Scientist: The target is a YwpF-like protein from Oceanobacillus. Its site is a surface of beta strands and neighboring loops, faced by a helical minibinder of 81 residues.

Target sequence: MKTFKLKQLQIVEFHSDTYQTVHIPLIDGLSINREDKENRWLIEAYTKRDLLDYFTELKETYKELIIHVKITTELNELATFITSIIGINQIGDNINILFLGTMVDQKTNKLEEILQQLMKEGNRGGDLLNKFKEYL

Starting binder: QESFKKELKEFFKEFLKEFKNSGLPFDSERIASRLVVYLALFAIETDEEISDEELLKFYRKIKGKSIEEIEKIFDEIFGIQ

This is the structural model for those sequences.
């Protein structure tokens, strides 16, 4: 296993005819490359309890989420993961959010262009995500 | 699994050293959040689910403990001996 600091987290959300990214303020974070056969990463976001309802709704609504992260330093480029929320844990006045998923091997700005094009073609929801995976 | 538990223990020791050397106040909430991550990794390795109730019990167990006591609690939880 290899561990890295998580320095930035954005949640990709789809609204109407566009998508947007939601920047999550982090108190701290951890990214773990498990180096297993499935190439899965565990990503921990440690943030304020105010976001509990937001993440609870995301977990209940979406089987999978696209997230953008900066690993190690704020100066690194965004990396993109297709993940599921596997845990939302209340720890005093804070929460941690656990994401389990795989890294997408393309630059974030290119991925955003692909997503916008697929939405323009009328793809939505789970169909959008499936078609996005085909471009990968 | 014995090598996996040893790897988790080494990560936990390094985390506690970094936290102590940072000059920041000892914060059981942050230690608990890190231990939640290690519990999740172990549950995934053993193909088990994570229980919110178990995590809350864990947090309460380490609250107000010394680093030495927290290390013993870690060993207890992960069956290290």
């Amino acid at each position: 296993m290899k561990t890295f600091k998580l320095k930035q987290l954005q949640i990709v959300e789809f609204h109407s005819d566009t998508y947007q990214t939601v920047h999550i303020p982090l108190i701290d974070g951890l990214s773990i490359n498990r180096e297993d056969k499935e190439n899965r990463w565990l990503i921990e976001a440690y943030t304020k309890r105010d976001l509990l309802d937001y993440f609870t709704e995301l977990k209940e609504t979406y089987k999978e989420l696209i997230i953008h992260v900066k690993i190690t330093t704020e100066l690194n480029e965004l990396a993109t993961f297709i993940t599921s929320i596997i845990g939302i844990n209340q720890i005093g006045d804070n929460i941690n959010i656990l994401f389990l998923g795989t890294m997408v091997d393309q630059k974030t700005n290119k991925l955003e262009e692909i997503l916008q094009q697929l939405m323009k073609e009328g793809n939505r929801g789970g169909d959008l995500l499936n078609k996005f995976k085909e471009y990968l | 699994q014995e090598s996996f538990k040893k790897e988790l223990k080494e990560f936990f020791k390094e985390f506690l050293k970094e936290f102590k050397n940072s000059g920041l106040p000892f914060d059981s909430e942050r230690i608990a959040s890190r231990l939640v991550v290690y519990l999740a990794l172990f549950a995934i390795e053993t193909d088990e689910e994570i229980s919110d109730e178990e995590l809350l019990k864990f947090y309460r167990k380490i609250k107000g403990k010394s680093i030495e006591e927290i290390e013993k609690i870690f060993d207890e939880i992960f069956g290290i001996q």

Colleague: Every structure and outcome we discuss is predicted, and none is measured. The binder's second helix supplies most of the interface, with the first and third on its flanks. Each candidate is compared with its parent, the best design so far.

Scientist: What do Phe11→Glu in helix 1 and Asp52→Asn in helix 3 do? Phe11 rests against target Met1 and Thr3, while Asp52 grazes target Ile88 and Asn89.

Colleague: Predicted affinity is higher, and both substitutions enter the parent. Glu11 stays against target Met1 and hydrogen-bonds to Thr3, while Asn52 remains peripheral. A polar partner may suit the threonine hydroxyl better than a ring does, though the two substitutions' effects cannot be separated.

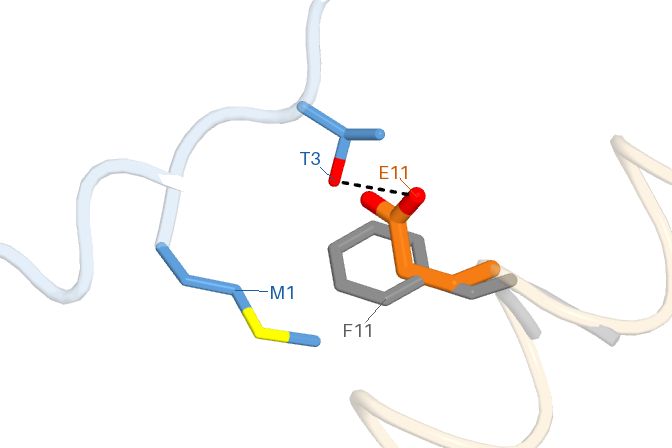
Phe11→Glu beside target Met1 and Thr3, with the old side chain gray, the new one orange and target residues blue. Here and below, any dashes link polar atoms that lie close in one sampled model; the text goes by what most predictions agree on, which may be fewer bonds.

Scientist: How about Arg30→Ile and Val36→Ile in helix 2? Arg30 forms salt bridges with target Asp28 and Glu44 and touches Tyr46. Val36 meets target Asn89.

Colleague: Predicted binding is reduced, so the parent stays. Ile30 retains only target Tyr46, while Ile36 adds target Ile91. Losing the charge pairing plausibly costs more than the added nonpolar contact returns.

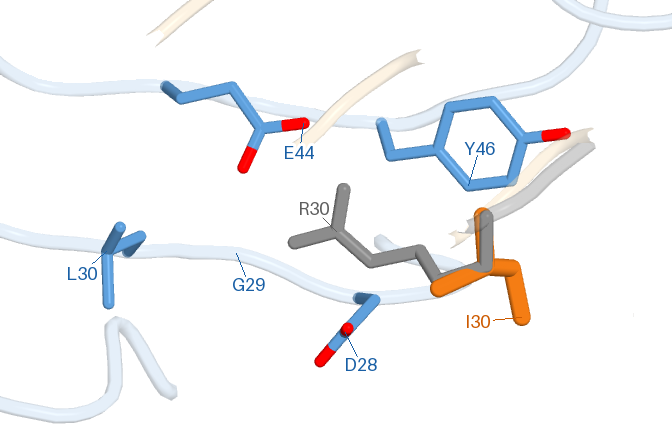
Arg30→Ile near target Asp28, Glu44 and Tyr46.

Scientist: Further along that helix, what of Leu41→Gln and Glu45→Ile? Leu41 nestles among target Met1, Ile32, Arg34 and Leu42, and Glu45 pairs with that same arginine.

Colleague: The modelled interaction gets much weaker, and neither is kept. Gln41 hydrogen-bonds to target Arg34 but leaves Met1, and Ile45 scarcely reaches the arginine. The likely cost is a lost salt bridge combined with poorer nonpolar packing.

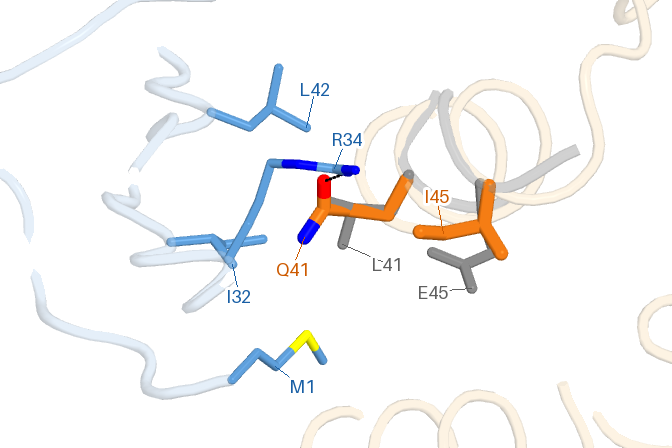
Leu41→Gln and Glu45→Ile with target Met1, Ile32, Arg34 and Leu42.

Scientist: Glu7→Asp and Glu45→Asp shorten two acids. Glu7 lies against target Met1 and hydrogen-bonds to its backbone, and Glu45 has its bridge to target Arg34. What follows?

Colleague: Predicted affinity decreases, and the parent stands. Asp45 preserves the bridge, but Asp7 loses the hydrogen bond and only brushes target Met1. That suggests reach matters at binder position 7.

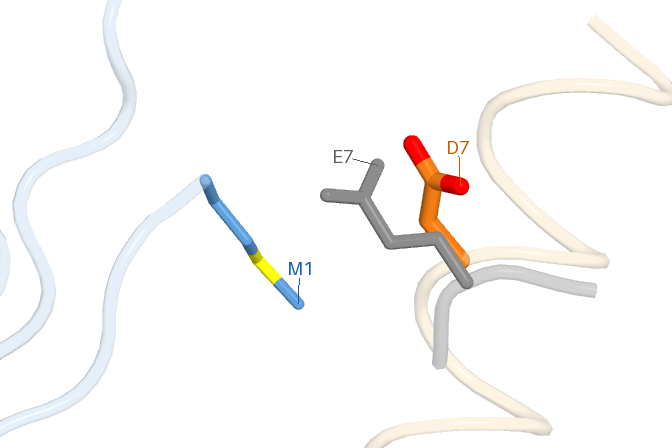
Glu7→Asp beside target Met1.

Scientist: And Arg30→Met with Val36→Ile? Again, Arg30 engages target Asp28, Glu44 and Tyr46, and Val36 touches target Asn89.

Colleague: This candidate is computed to be unfavorable and is dropped. Met30 lies against target Asp28 and Tyr46, and Ile36 again reaches target Ile91. Methionine offers length without charge, so the missing salt bridges may be responsible, though Ile36 could contribute in both candidates.

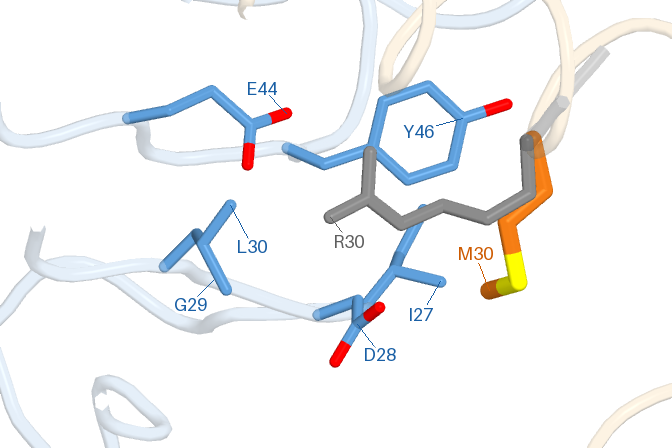
Arg30→Met near target Asp28, Glu44 and Tyr46.

Scientist: What about Glu29→Asp, Val37→Thr and Phe42→Tyr, all in helix 2? Glu29 touches target Ile91 and Gly92, hydrogen-bonds to Asn94 and sits near the like-charged Asp93. Val37 meets target Leu30 and Glu44, and Phe42 has no lasting contact.

Colleague: Predicted binding is improved, making this the parent. Thr37 hydrogen-bonds to target Glu44 and Asn96 and touches Leu98. Asp29 keeps target Ile91 while withdrawing from Asp93 and Asn94, and Tyr42 stays off the interface. Binder Glu18 also gains a salt bridge to target Lys5. Threonine supplies a hydroxyl within valine's shape, which probably suits these polar neighbors, but reduced repulsion at position 29 may help too.

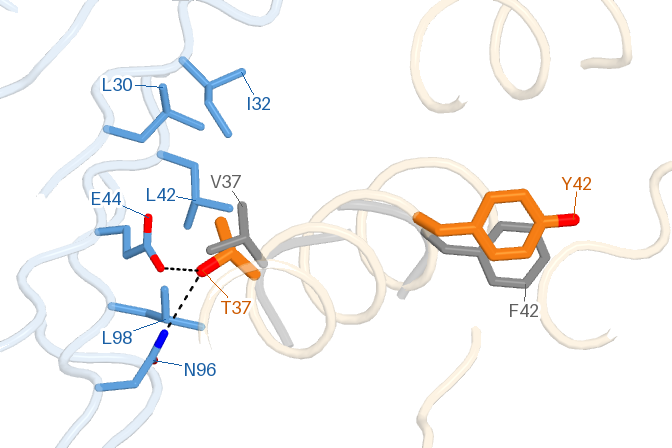
Val37→Thr and Phe42→Tyr with target residues including Leu30, Glu44, Asn96 and Leu98.

Scientist: How do Arg30→Ile and Thr37→Val fare? In this parent, Arg30 leans on target Asp28 and Tyr46, and Thr37 bonds to target Glu44 and Asn96.

Colleague: Predicted affinity is lower, so both are discarded. Ile30 loses target Asp28, and Val37 cannot make threonine's hydrogen bonds. Salt bridges from binder Glu18 to target Lys5 and from binder Arg34 to target Glu44 also vanish. This polar network appears to matter.

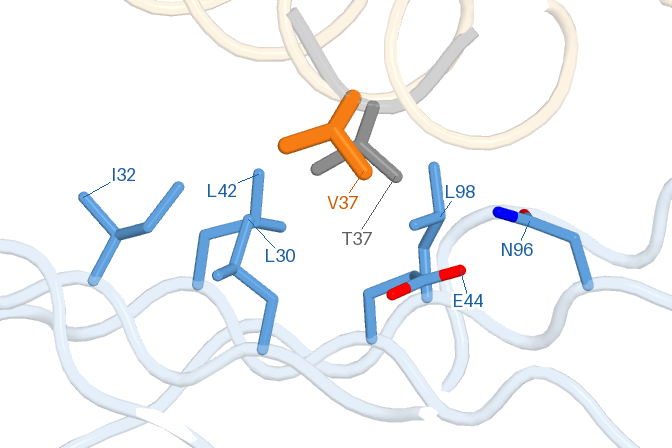
Thr37→Val among target Leu30, Glu44, Asn96 and Leu98.

Scientist: Consider Glu11→Val, Phe15→Arg and Tyr59→Phe. Glu11 contacts target Met1 and Thr3, Phe15 in helix 1 has no stable partner, and Tyr59 in helix 3 touches target Ile91.

Colleague: Predicted affinity decreases sharply, and the parent is retained. Val11 only skims its former partners, although Arg15 takes up a hydrogen bond to target Thr3 and Phe59 keeps target Ile91. Binder Glu18 loses its bridge, and Thr37 its bond to target Glu44. These scattered losses may add up, with no single substitution clearly responsible.

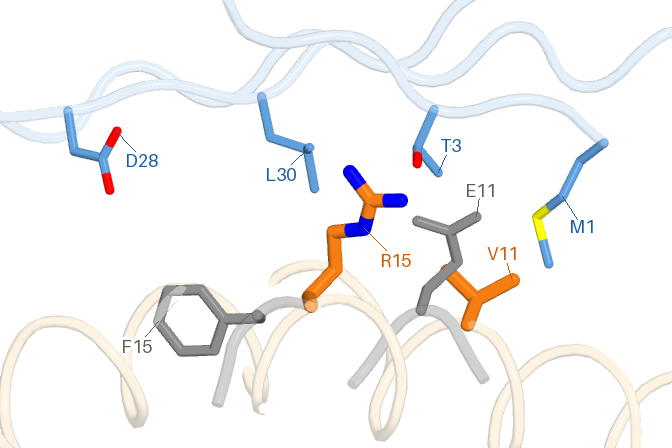
Glu11→Val and Phe15→Arg with target Met1, Thr3, Asp28 and Leu30.

Scientist: What happens with Ala40→Phe in helix 2 and Phe58→Tyr in helix 3? Ala40 just reaches target Leu98, and Phe58 makes no consistent contact.

Colleague: The modelled interaction gets stronger, and both carry forward. Phe40 spreads across target Ile86, Gly87, Asn89 and Leu98, while Tyr58 remains out of contact. Glycine leaves room on a strand's surface, and the ring plausibly fills it, although an indirect effect of Tyr58 is possible.

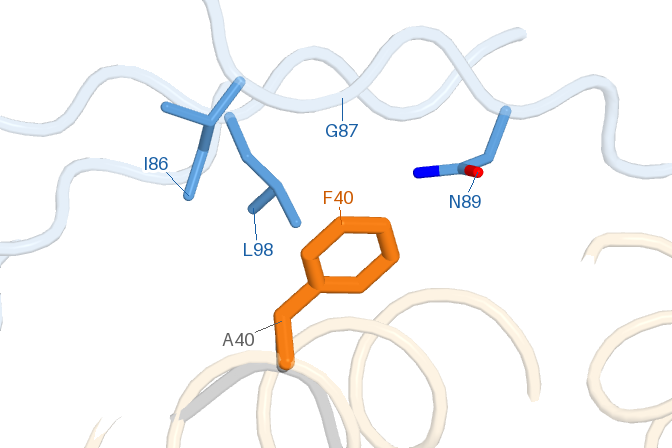
Ala40→Phe with target Ile86, Gly87, Asn89 and Leu98.

Scientist: What about Arg30→Tyr, Arg34→Tyr and Leu41→Phe? Both binder arginines form salt bridges with target Asp28, and binder Arg34 also pairs with target Glu44. Leu41 sits among target Met1, Ile32, Arg34 and Leu42.

Colleague: Predicted binding is greatly reduced, and none is adopted. Both tyrosines hydrogen-bond to target Asp28, and Phe41 keeps leucine's neighbors, but binder Phe40 slips off target Ile86 and Gly87. Neutral hydrogen bonds may replace the salt bridges poorly, and the added bulk may shift the helix.

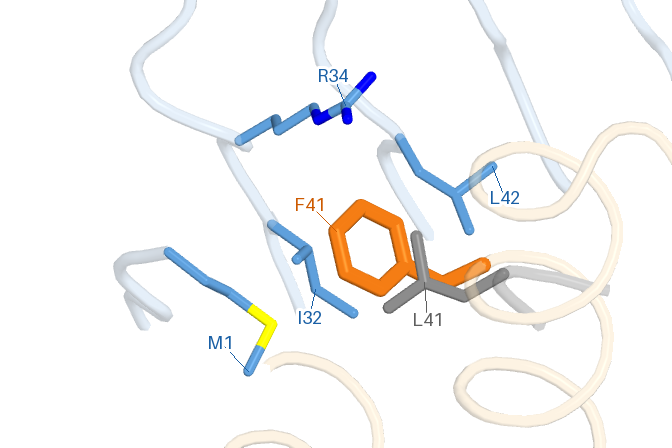
Leu41→Phe among target Met1, Ile32, Arg34 and Leu42.

Scientist: And Leu41→Glu with Ile44→Val? Leu41 occupies that same patch, and Ile44, a turn along, touches target Arg34 and Leu100.

Colleague: Predicted binding is essentially unchanged, so the parent stays. Glu41 loses target Leu42 but forms a salt bridge with target Arg34, and Val44 keeps both contacts. The new charge pair may offset the lost packing.

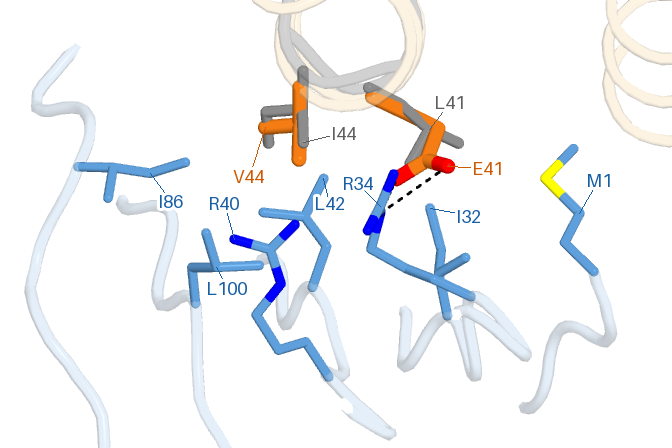
Leu41→Glu and Ile44→Val with target residues including Ile32, Arg34, Leu42 and Leu100.

Scientist: What comes of Phe4→Met and Asp29→Met? Phe4 in helix 1 grazes target Met1, and Asp29 rests on target Ile91.

Colleague: The pair is computed to be unfavorable and is set aside. Met4 has no persistent contact, Met29 still meets target Ile91, and binder Glu11 loses target Met1. These small changes do not clearly explain the result.

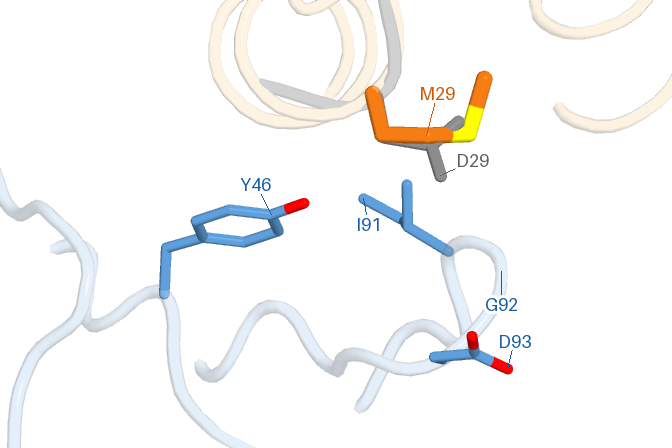
Asp29→Met near target Tyr46, Ile91, Gly92 and Asp93.

Scientist: Take Phe12→Leu and Phe40→Tyr. Phe12 in helix 1 is off the interface, while Phe40 covers target Ile86, Gly87, Asn89 and Leu98.

Colleague: Predicted affinity is about the same, and neither is kept. Leu12 stays out of contact. Tyr40 covers similar ground and hydrogen-bonds to target Asn89, while binder Glu11 loses target Thr3. The patch seems to accept either ring.

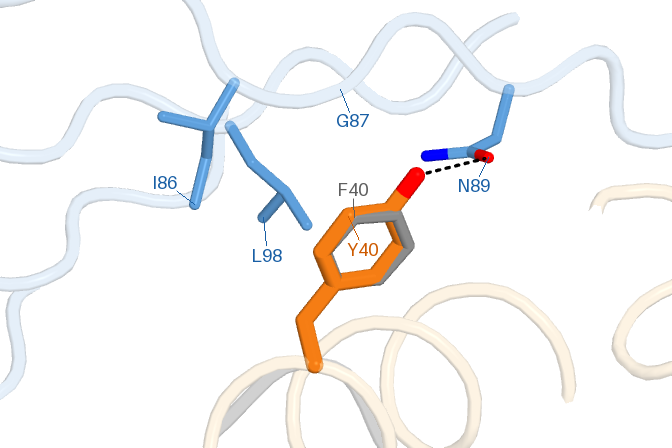
Phe40→Tyr with target Ile86, Gly87, Asn89 and Leu98.

Scientist: How about Glu18→Asp, Arg34→Phe and Leu41→Met? Glu18 pairs with target Lys5, and binder Arg34 with target Asp28 and Glu44 while touching Leu30. Leu41 contacts target Met1, Ile32, Arg34 and Leu42.

Colleague: Predicted affinity is far lower, leaving the parent in place. Asp18 no longer reaches the target, Phe34 retains only target Leu30, and Met41 loses target Arg34. Binder Thr37 also gives up its bond to target Glu44. Removing salt bridges from both helices is a likely cause.

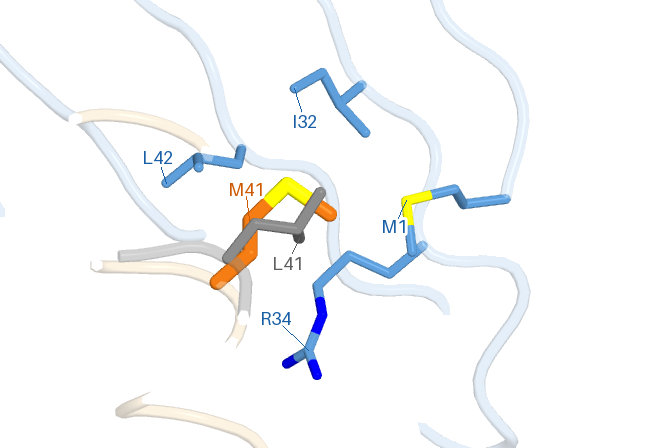
Leu41→Met among target Met1, Ile32, Arg34 and Leu42.

Scientist: What of Ser33→Asn, Glu45→Asp and Ile50→Val? Ser33 in helix 2 touches target Tyr46 and hydrogen-bonds to Asn96. Glu45 pairs with target Arg34, and Ile50 lies in a loop without a regular target partner.

Colleague: The modelled interaction holds roughly level, and the parent remains. Asn33 adds a hydrogen bond to target Glu44, Asp45 loses its salt bridge, and Val50 stays uninvolved. The gain and loss may cancel.

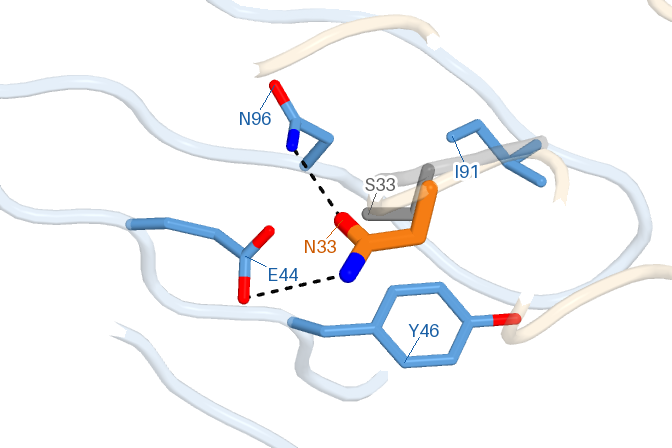
Ser33→Asn with target Glu44, Tyr46, Ile91 and Asn96.

Scientist: And Phe4→Tyr with Phe40→Val? Phe4 brushes target Met1, and Phe40 spans target Ile86, Gly87, Asn89 and Leu98.

Colleague: There is little change in predicted affinity, so neither carries forward. Tyr4 remains marginal, and Val40 touches only target Leu98. The contacts do not explain why losing that coverage costs so little, but a ring is apparently not essential.

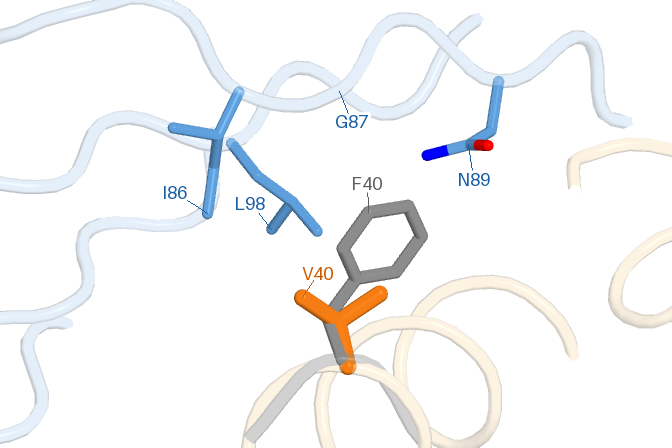
Phe40→Val with target Ile86, Gly87, Asn89 and Leu98.

Scientist: Which design is best overall?

Colleague: The one combining Phe11→Glu, Glu29→Asp, Val37→Thr, Ala40→Phe, Phe42→Tyr, Asp52→Asn and Phe58→Tyr. Its predicted binding is greatly improved over the start, and its interface is modelled with confidence.

Final binder: QESFKKELKEEFKEFLKEFKNSGLPFDSDRIASRLVTYLFLYAIETDEEISNEELLKYYRKIKGKSIEEIEKIFDEIFGIQ

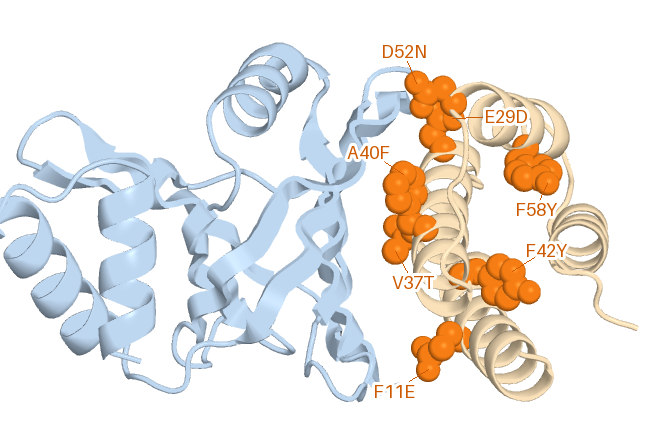
The final complex, with the target pale blue, the binder pale orange and side chains that differ from the start as orange spheres.

Scientist: So what does this target want from a binder?

Colleague: The predictions favor a central helix that matches a charged, polar region and then a more nonpolar one, though every substitution here comes with others, so individual preferences are inferred. Binder Arg30 and Arg34 face the acidic patch of target Asp28 and Glu44. Small polar residues at binder positions 33 and 37 hydrogen-bond around target Glu44 and Asn96.

Further along, position 40 seems to prefer something larger than alanine over target Leu98, with phenylalanine, tyrosine and valine all comparable. Position 41 takes leucine, or a glutamate that pairs with target Arg34, alongside isoleucine or valine at 44 and an acid at 45. On helix 1, glutamates at 7, 11 and 18 reach target Met1, Thr3 and Lys5, while binder Asp29 and Tyr59 meet target Ile91 on the other flank.

The predictions argue against replacing either central arginine with a neutral residue, shortening the helix 1 glutamates or making them nonpolar, removing the hydroxyl at position 37, and leaving target Arg34 without an acidic neighbor.